# A three-helix binder on an ADF-H domain

The target is an ADF-H domain-containing protein from Plakobranchidae.

Target sequence: MASGVKVVDDVKLAFSNVSINSSSKKKEKLKYGIFKFSEDATQIVVDSTGKKGESENWEYDKLVQNLPANDVRYVAYDFEFLKMDGTPNSKVILVSWCPETSPIKKKMLAASSFNSLKTALGNPDKYLEGDCLSEVDTKAVLDKLQAKEGCNS

Starting binder sequence: DEELREIMKAFFAYQRRRLLKRLRREGFSEEEIKEILKIFDEFFRRLMKNEDFIEMFRELLRA

The predicted pose of the binder on its target:
Amino acid sequence: MASGVKVVDDVKLAFSNVSINSSSKKKEKLKYGIFKFSEDATQIVVDSTGKKGESENWEYDKLVQNLPANDVRYVAYDFEFLKMDGTPNSKVILVSWCPETSPIKKKMLAASSFNSLKTALGNPDKYLEGDCLSEVDTKAVLDKLQAKEGCNS
Amino acid sequence: DEELREIMKAFFAYQRRRLLKRLRREGFSEEEIKEILKIFDEFFRRLMKNEDFIEMFRELLRA
Repeated sequence: MASGVKVVDDVKLAFSNVSINSSSKKKEKLKYGIFKFSEDATQIVVDSTGKKGESENWEYDKLVQNLPANDVRYVAYDFEFLKMDGTPNSKVILVSWCPETSPIKKKMLAASSFNSLKTALGNPDKYLEGDCLSEVDTKAVLDKLQAKEGCNS
Repeated sequence: DEELREIMKAFFAYQRRRLLKRLRREGFSEEEIKEILKIFDEFFRRLMKNEDFIEMFRELLRA
């Protein structure tokens, strides 16, 4: 993939910390990481991170509602849910937030960089793309996480 | 210029995914969607050979 945009190590570390599932590393555990393009658009960098309960906006719906209306972000989130049989589970999801009103250059780079980002983060199997809240909200995530295999919308 | 063309292809693929989502949401049949996507793909193929379009795309990528 030849977009030329590099995923910095801090992004990889943040994603790894969101992915922690052991109690021995609970101090490093993050609930989310938000990533963005660097100012010169040559890199994907950390915008912010947070632990569960650390800020007012740590809950998923509030987090995505506070994403910029006219700029690109990537969100890594440790999403807790109930499986269809009612048992609790969690999955780390990767969300590409690319609202229609983003600068055209960033939309082009976001489209060309998402596969490279997925690869750099170890090819997470749960990901979404969205240009409005209804495509990335809790319902959209649950539809993805609870969908039978082979169905992708 | 190879990098430029790869960015164009990825952006086209993204726009294609958005079009597909919109058509399904609006209730088009799978047969109608297939025909619309063929037209979309042919239009993009022609744009990739149009030097004025390629230059416009290049200028949009400059900061």

Every structure and every binding outcome described here was computed, and none was measured.

## Helix 1 and helix 3 around M108 and S112

The first mutant was E6R + L60I, with one edit on helix 1 and one on helix 3. With both in place, the binder was predicted to outbind the starting design, and it became the incumbent. The binder's E6 had made no steady contact, whereas R6 hydrogen-bonded through its side chain to the backbone of the target's S112. At position 60, leucine had packed on the target's M108, while isoleucine packed on I104 and K105 instead. A longer side chain that can reach S112 probably helped, though the two edits were not separated.

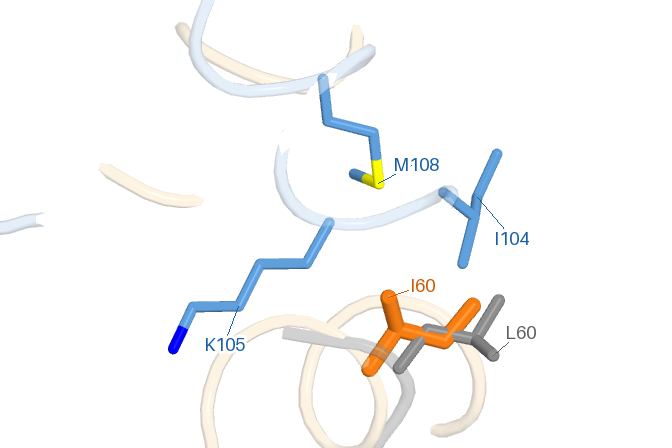
Close-up of L60I, with the old side chain in gray, the new one in orange and target residues I104, K105 and M108 in blue. Each close-up shows one of several predicted models, with close polar atoms joined by dashes; the discussion ignores those that don't recur across predictions.

Next came I7T + R18V + I60T + L61T, spread over the same two helices. Against the target, this made for a much worse binder by prediction, and the incumbent stayed. In the incumbent, I7 packed on the target's M108 and S112, I60 on I104 and K105, and L61 on M108 and L109, with L61's backbone also hydrogen-bonded to K105. R18 formed salt bridges with D131 and E135. The mutant could not be placed reliably on the target, so its new contacts are unknown. Three greasy side chains and one charge were lost together, which probably left too little to hold the surfaces together.

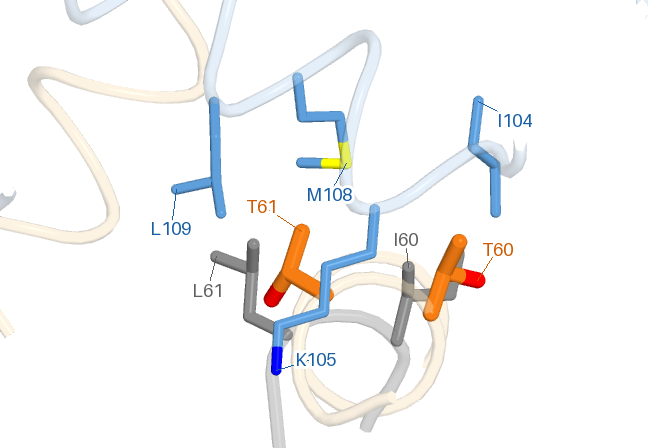
Close-up of L61T and I60T, laid onto the earlier design's pose, with target residues I104, K105, M108 and L109.

R17N + I60V paired a helix 1 edit with another at position 60. In this mutant, the predicted bond with the target was weaker than in the incumbent, which was kept. R17 had formed a salt bridge with the target's E129, and N17 made no steady contact. V60 still packed, now on K105 and M108, but the binder's R25 also lost its salt bridge with the target's E135. Asparagine carries no charge to offer E129, a likely part of the loss, though the smaller valine may have contributed.

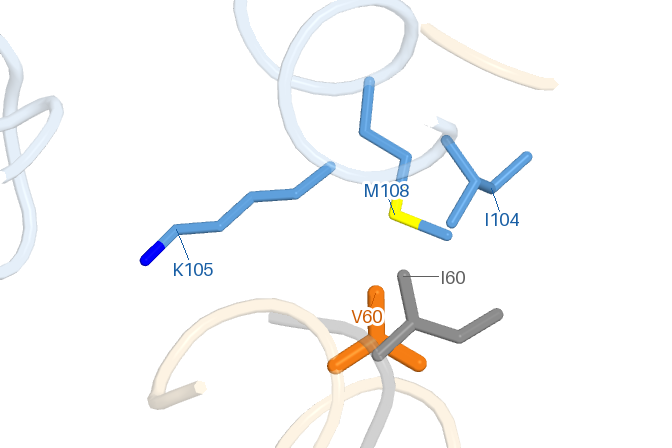
Close-up of I60V, with target residues I104, K105 and M108.

A10L + R17N put a larger side chain at position 10 of helix 1 and asparagine again at 17. Here the call was that binding was down, as modelled, and the incumbent stayed. L10 packed on the target's S112 just as A10 had, so the extra bulk won no new partner. N17 again gave up the salt bridge with E129, and R6 lost its hydrogen bond to the backbone of S112. The missing charge at 17 may explain much of this, but leucine's share cannot be separated.

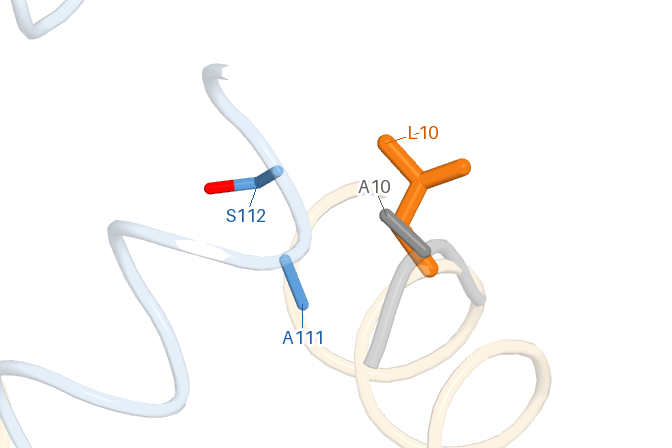
Close-up of A10L, with target residues A111 and S112.

## The middle of helix 1, facing C98, K107 and E129

Y14M was a single edit halfway along helix 1. It seems that this mutant would bind the target more strongly than the incumbent, and it took over that place. Y14 had packed only on the target's A111, while M14 packed on C98, K107 and A111. Nearby, the binder's A10 gained contact with A111, and R18 gained a hydrogen bond to the backbone of C98. Because the edit stood alone, the predicted gain belongs to it. Methionine is flexible and nonpolar, which probably let it settle among these three residues better than a rigid aromatic ring.

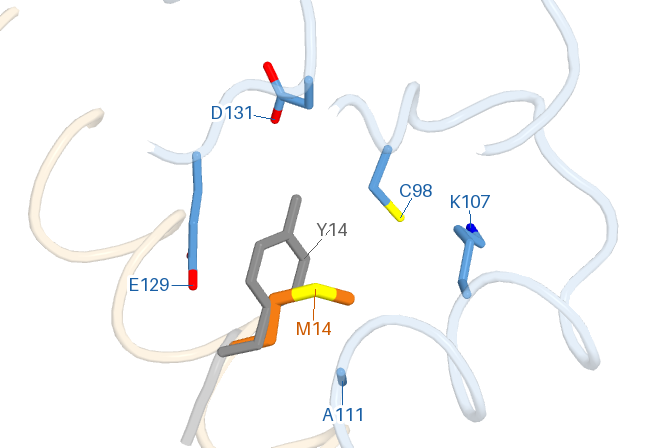
Close-up of Y14M, with target residues C98, K107, A111, E129 and D131.

F11L + K21E changed an aromatic residue and a basic one, both on helix 1. With these edits in place, the binder was predicted to fall far behind the incumbent, which was retained. F11 had packed on the target's I104, K107 and M108; L11 kept K107 and M108 and swapped I104 for A111. K21 had only brushed the target's E129 and E135, and E21 made no steady contact. The binder's R18 also lost a salt bridge with E100, and L61 its packing on L109. Placing a negative charge near two glutamates is a plausible cause, with the loss of the ring a possible second.

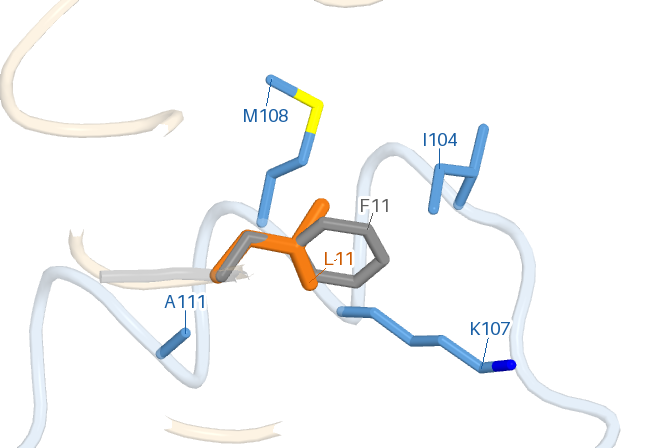
Close-up of F11L, with target residues I104, K107, M108 and A111.

K21R + A63S returned to position 21 and added an edit in the loop after helix 3. Against the target, the pair made for a better binder by prediction, and became the incumbent. R21 formed salt bridges with the target's E129 and E135 and packed on E135, where lysine had made only slight contact. At 63, the binder's backbone now hydrogen-bonded to K105. R17 also packed on E129, although R18 now sat close to the like charge of K107. Arginine's broad, positively charged group probably suits this acidic pair, but serine may have helped too.

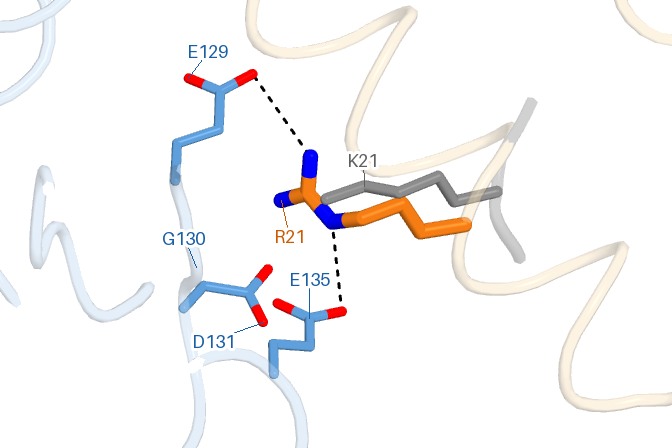
Close-up of K21R, with target residues E129, G130, D131 and E135.

R5F + R18N + I36T + F57M touched all three helices. In this mutant, the predicted bond with the target was stronger than in the incumbent, and all four edits were carried forward. Positions 5 and 36 made no steady target contact before or after. M57 packed on the target's M108, as F57 had. R18 had held salt bridges with E100 and D131 and contacts with C98, whereas N18 kept only packing on D131. The contacts listed do not account for the gain. Removing a positive charge from beside K107 may have offset the lost salt bridges, but no single edit can be credited.

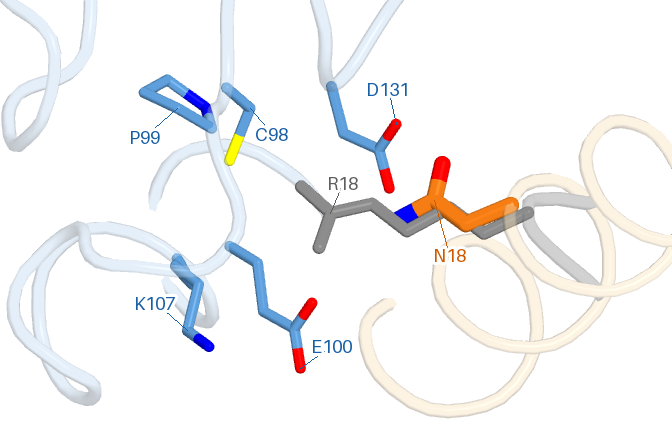
Close-up of R18N, with target residues C98, P99, E100, K107 and D131.

## Helix 2, helix 3 and position 20

L20E + R62N changed one residue on helix 1 and one on helix 3. The call here was that binding was flat, as predicted, and the incumbent stayed. Neither position made steady contact with the target before or after. Elsewhere, the binder's F11 lost its packing on I104 and R21 its packing on E129, small shifts that left the outcome unmoved.

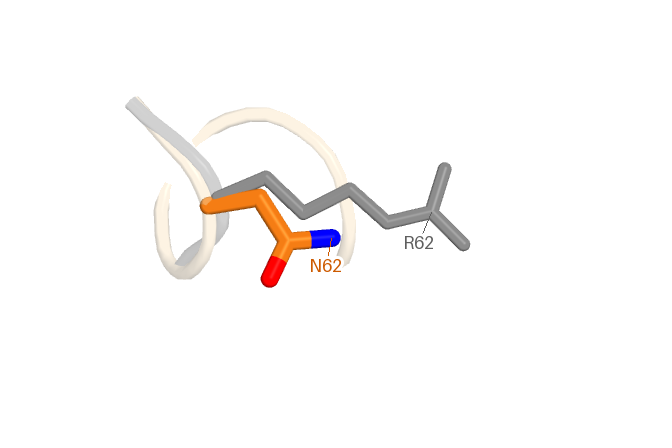
Close-up of R62N, with no target residue close enough to be drawn.

R17K + L61Q altered a charged residue on helix 1 and a greasy one on helix 3. It seems that this mutant would bind the target far less strongly than the incumbent, which was kept. K17 held the salt bridge with the target's E129 but no longer packed on it, and R21 lost its own salt bridge there. L61 had packed on M108 and L109, with its backbone hydrogen-bonded to K105; Q61 made only slight contact with K105. Putting a polar side chain where a nonpolar one had been buried against M108 and L109 is the likelier main cause.

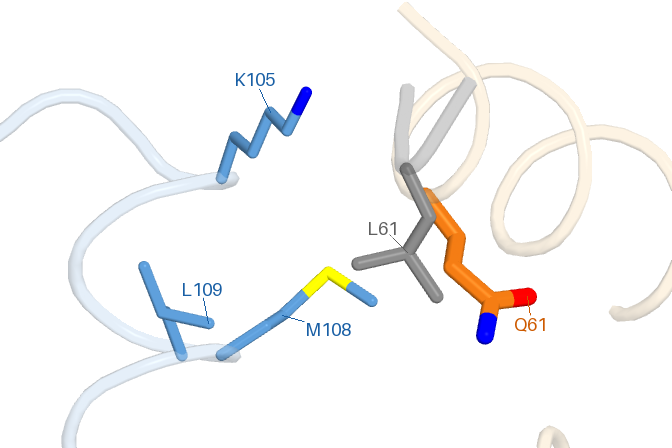
Close-up of L61Q, with target residues K105, M108 and L109.

R46M was a single edit on helix 2. With it in place, the binder was predicted to match the incumbent, which stayed. Neither R46 nor M46 made steady contact with the target, so swapping a charge for a nonpolar chain there had little to act on.

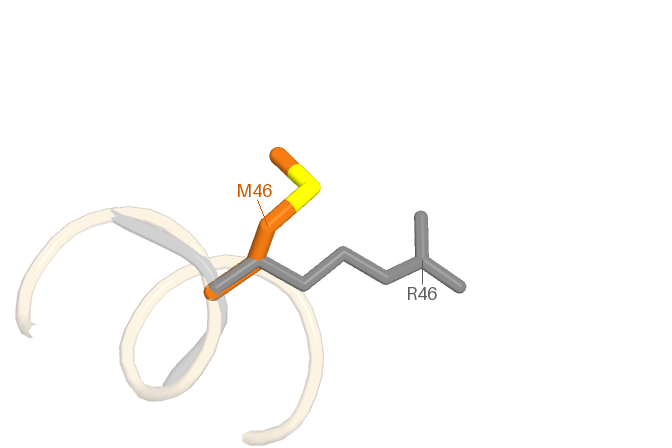
Close-up of R46M, with no target residue close enough to be drawn.

F44E + E55Q changed one residue on helix 2 and one on helix 3. Against the target, the pair made for an essentially unchanged binder by prediction, and the incumbent stayed. Neither position met the target before or after, which fits the result even though F44E replaced a ring with a charge.

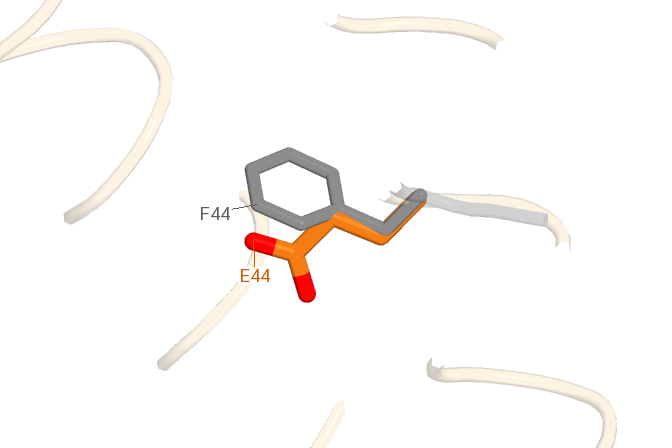
Close-up of F44E, with no target residue close enough to be drawn.

## Helix 1 again, from E3 to F28

E3N + F11Y + R17K + S63A combined three edits on helix 1 with one in the final loop. In this mutant, the predicted bond with the target was weaker than in the incumbent, which was retained. E3 had hydrogen-bonded to the target's S3, and N3 only grazed it. Y11 packed on I104, K107 and M108, as F11 had. K17 kept its salt bridge with E129 but lost its packing, and the backbone hydrogen bond from position 63 to K105 disappeared. R6 and R21 also lost their bonds to S112 and E129. The loss of several polar contacts together is the probable reason.

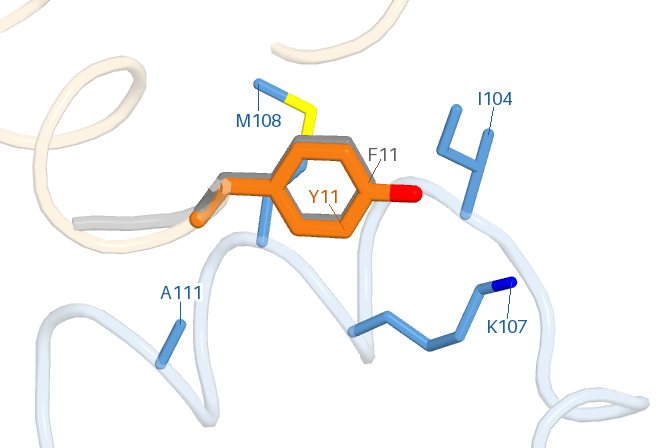
Close-up of F11Y, with target residues I104, K107, M108 and A111.

I7T + N18R put a polar residue at 7 and restored arginine at 18. The call was that binding was down, as modelled, and the incumbent stayed. T7 still packed on the target's M108 and S112. R18 regained salt bridges with E100 and D131, while R6 lost its hydrogen bond to the backbone of S112. On contacts alone this looks like a fair trade, so they do not fully explain the drop; threonine's weaker greasy character at 7 may be part of it.

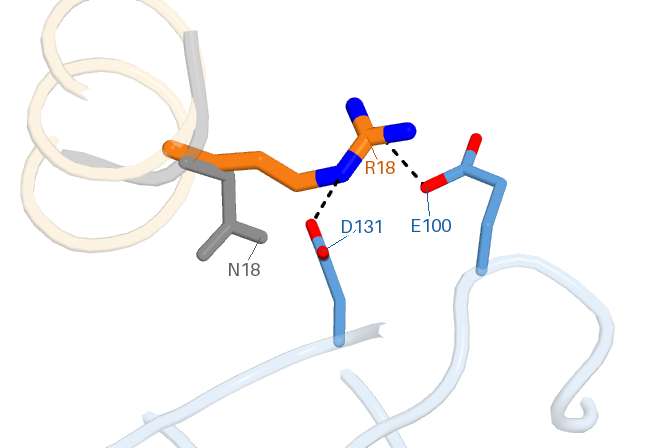
Close-up of N18R, with target residues E100 and D131.

A10T + M14E + R17N + R21Q changed four contact positions along helix 1. It seems that this mutant would bind the target far less strongly than the incumbent, which was kept. A10 had packed on the target's A111 and S112, and M14 on C98, K107 and A111, while R17 and R21 held salt bridges with E129, R21 also reaching E135. No reliable placement emerged for the mutant, so its new contacts are unknown. Removing two positive charges that faced glutamates probably did much of the damage.

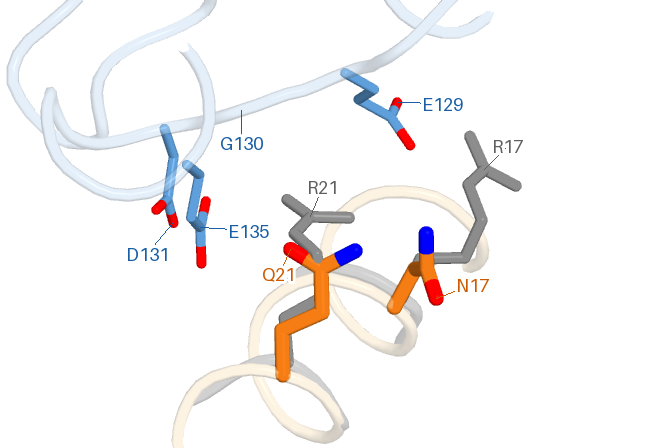
Close-up of R21Q and R17N, laid onto the earlier design's pose, with target residues E129, G130, D131 and E135.

E3T + M14H placed edits near the start and in the middle of helix 1. With them in place, the binder was predicted to fall far behind the incumbent, which stayed. T3 lost the hydrogen bond to the target's S3 and only grazed A2. H14 packed on A111 alone, giving up C98 and K107, and R6 lost its bond to the backbone of S112. Histidine's more polar ring probably suits this spot less well than methionine, though the edit at 3 may share the blame.

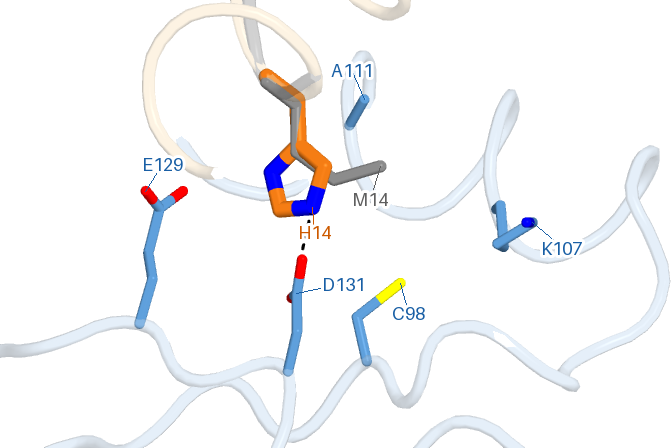
Close-up of M14H, with target residues C98, K107, A111, E129 and D131.

F28K + K49A changed a loop residue and one on helix 2. Against the target, the pair made for an essentially unchanged binder by prediction, and the incumbent stayed. Neither position contacted the target before or after, so the result fits the contacts.

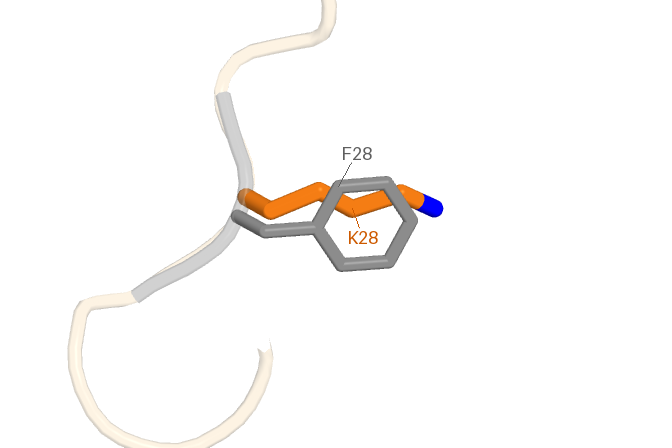
Close-up of F28K, with no target residue close enough to be drawn.

L20E was tried by itself on helix 1. In this mutant, the predicted bond with the target was about as strong as in the incumbent, which stayed. Position 20 made no steady contact with either side chain, so the added negative charge had no close partner on the target.

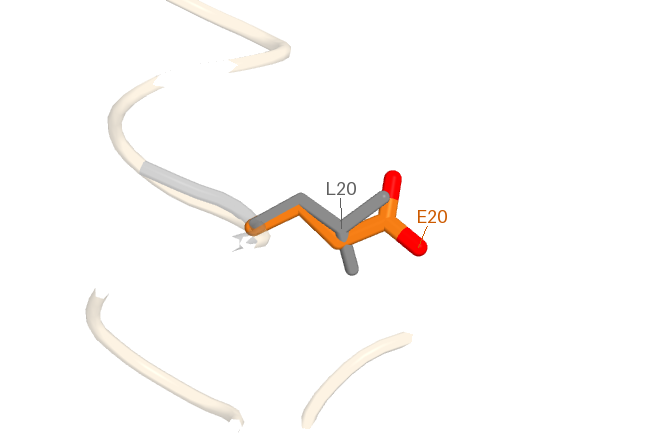
Close-up of L20E, with no target residue close enough to be drawn.

## The whole interface

The best design overall was therefore the one carrying E6R, L60I, Y14M, K21R, A63S, R5F, R18N, I36T and F57M. It was predicted to bind far better than the starting design.

Best binder sequence: DEELFRIMKAFFAMQRRNLLRRLRREGFSEEEIKETLKIFDEFFRRLMKNEDFIEMMREILRS

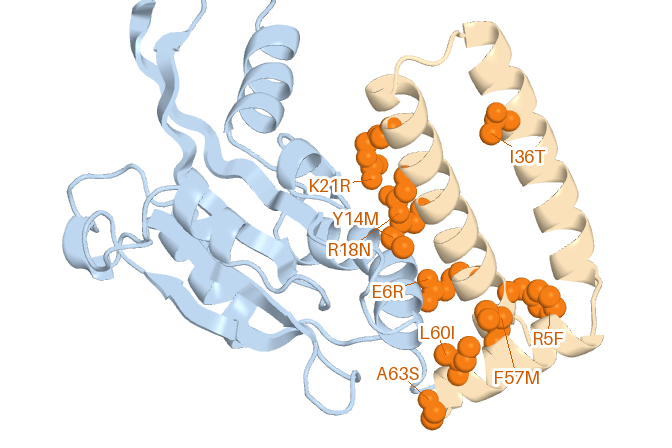
The whole final complex, with the target in pale blue, the binder in pale orange and the side chains that differ from the start as orange spheres.

## What this target wants from a binder

The predictions favor a greasy centre flanked by positive charge. On helix 1, F11 and M14 cover the target's I104, K107, M108, A111 and C98. Methionine at 14 has the clearest support, since it was tested alone against tyrosine; glutamate and histidine there appeared only in much weaker mutants. On helix 3, I60 and L61 should stay nonpolar, because every mutant with a polar residue at either position fell far behind, always in company with other edits. I7 and a small A10 also look worth keeping, with the same doubt.

Toward E129 and E135, the predictions favor arginine at 17 and 21. Asparagine or lysine at 17, and glutamate or glutamine at 21, appeared only in weaker mutants, again never alone. R25 adds a salt bridge with E135 and was never edited. R6 and E3 supply hydrogen bonds to S112 and S3 that seem worth preserving. Position 18 is less settled: asparagine arrived with a gain and arginine returned with a loss, yet arginine made more contacts.

Positions 20 and 46 tolerated single edits, and the paired edits at 28 and 49, and at 44 and 55, also left predicted binding level. Such sites away from the target offer room for other needs, but little leverage on binding. What to avoid is negative charge near E129 and E135, and polar side chains against M108 and L109.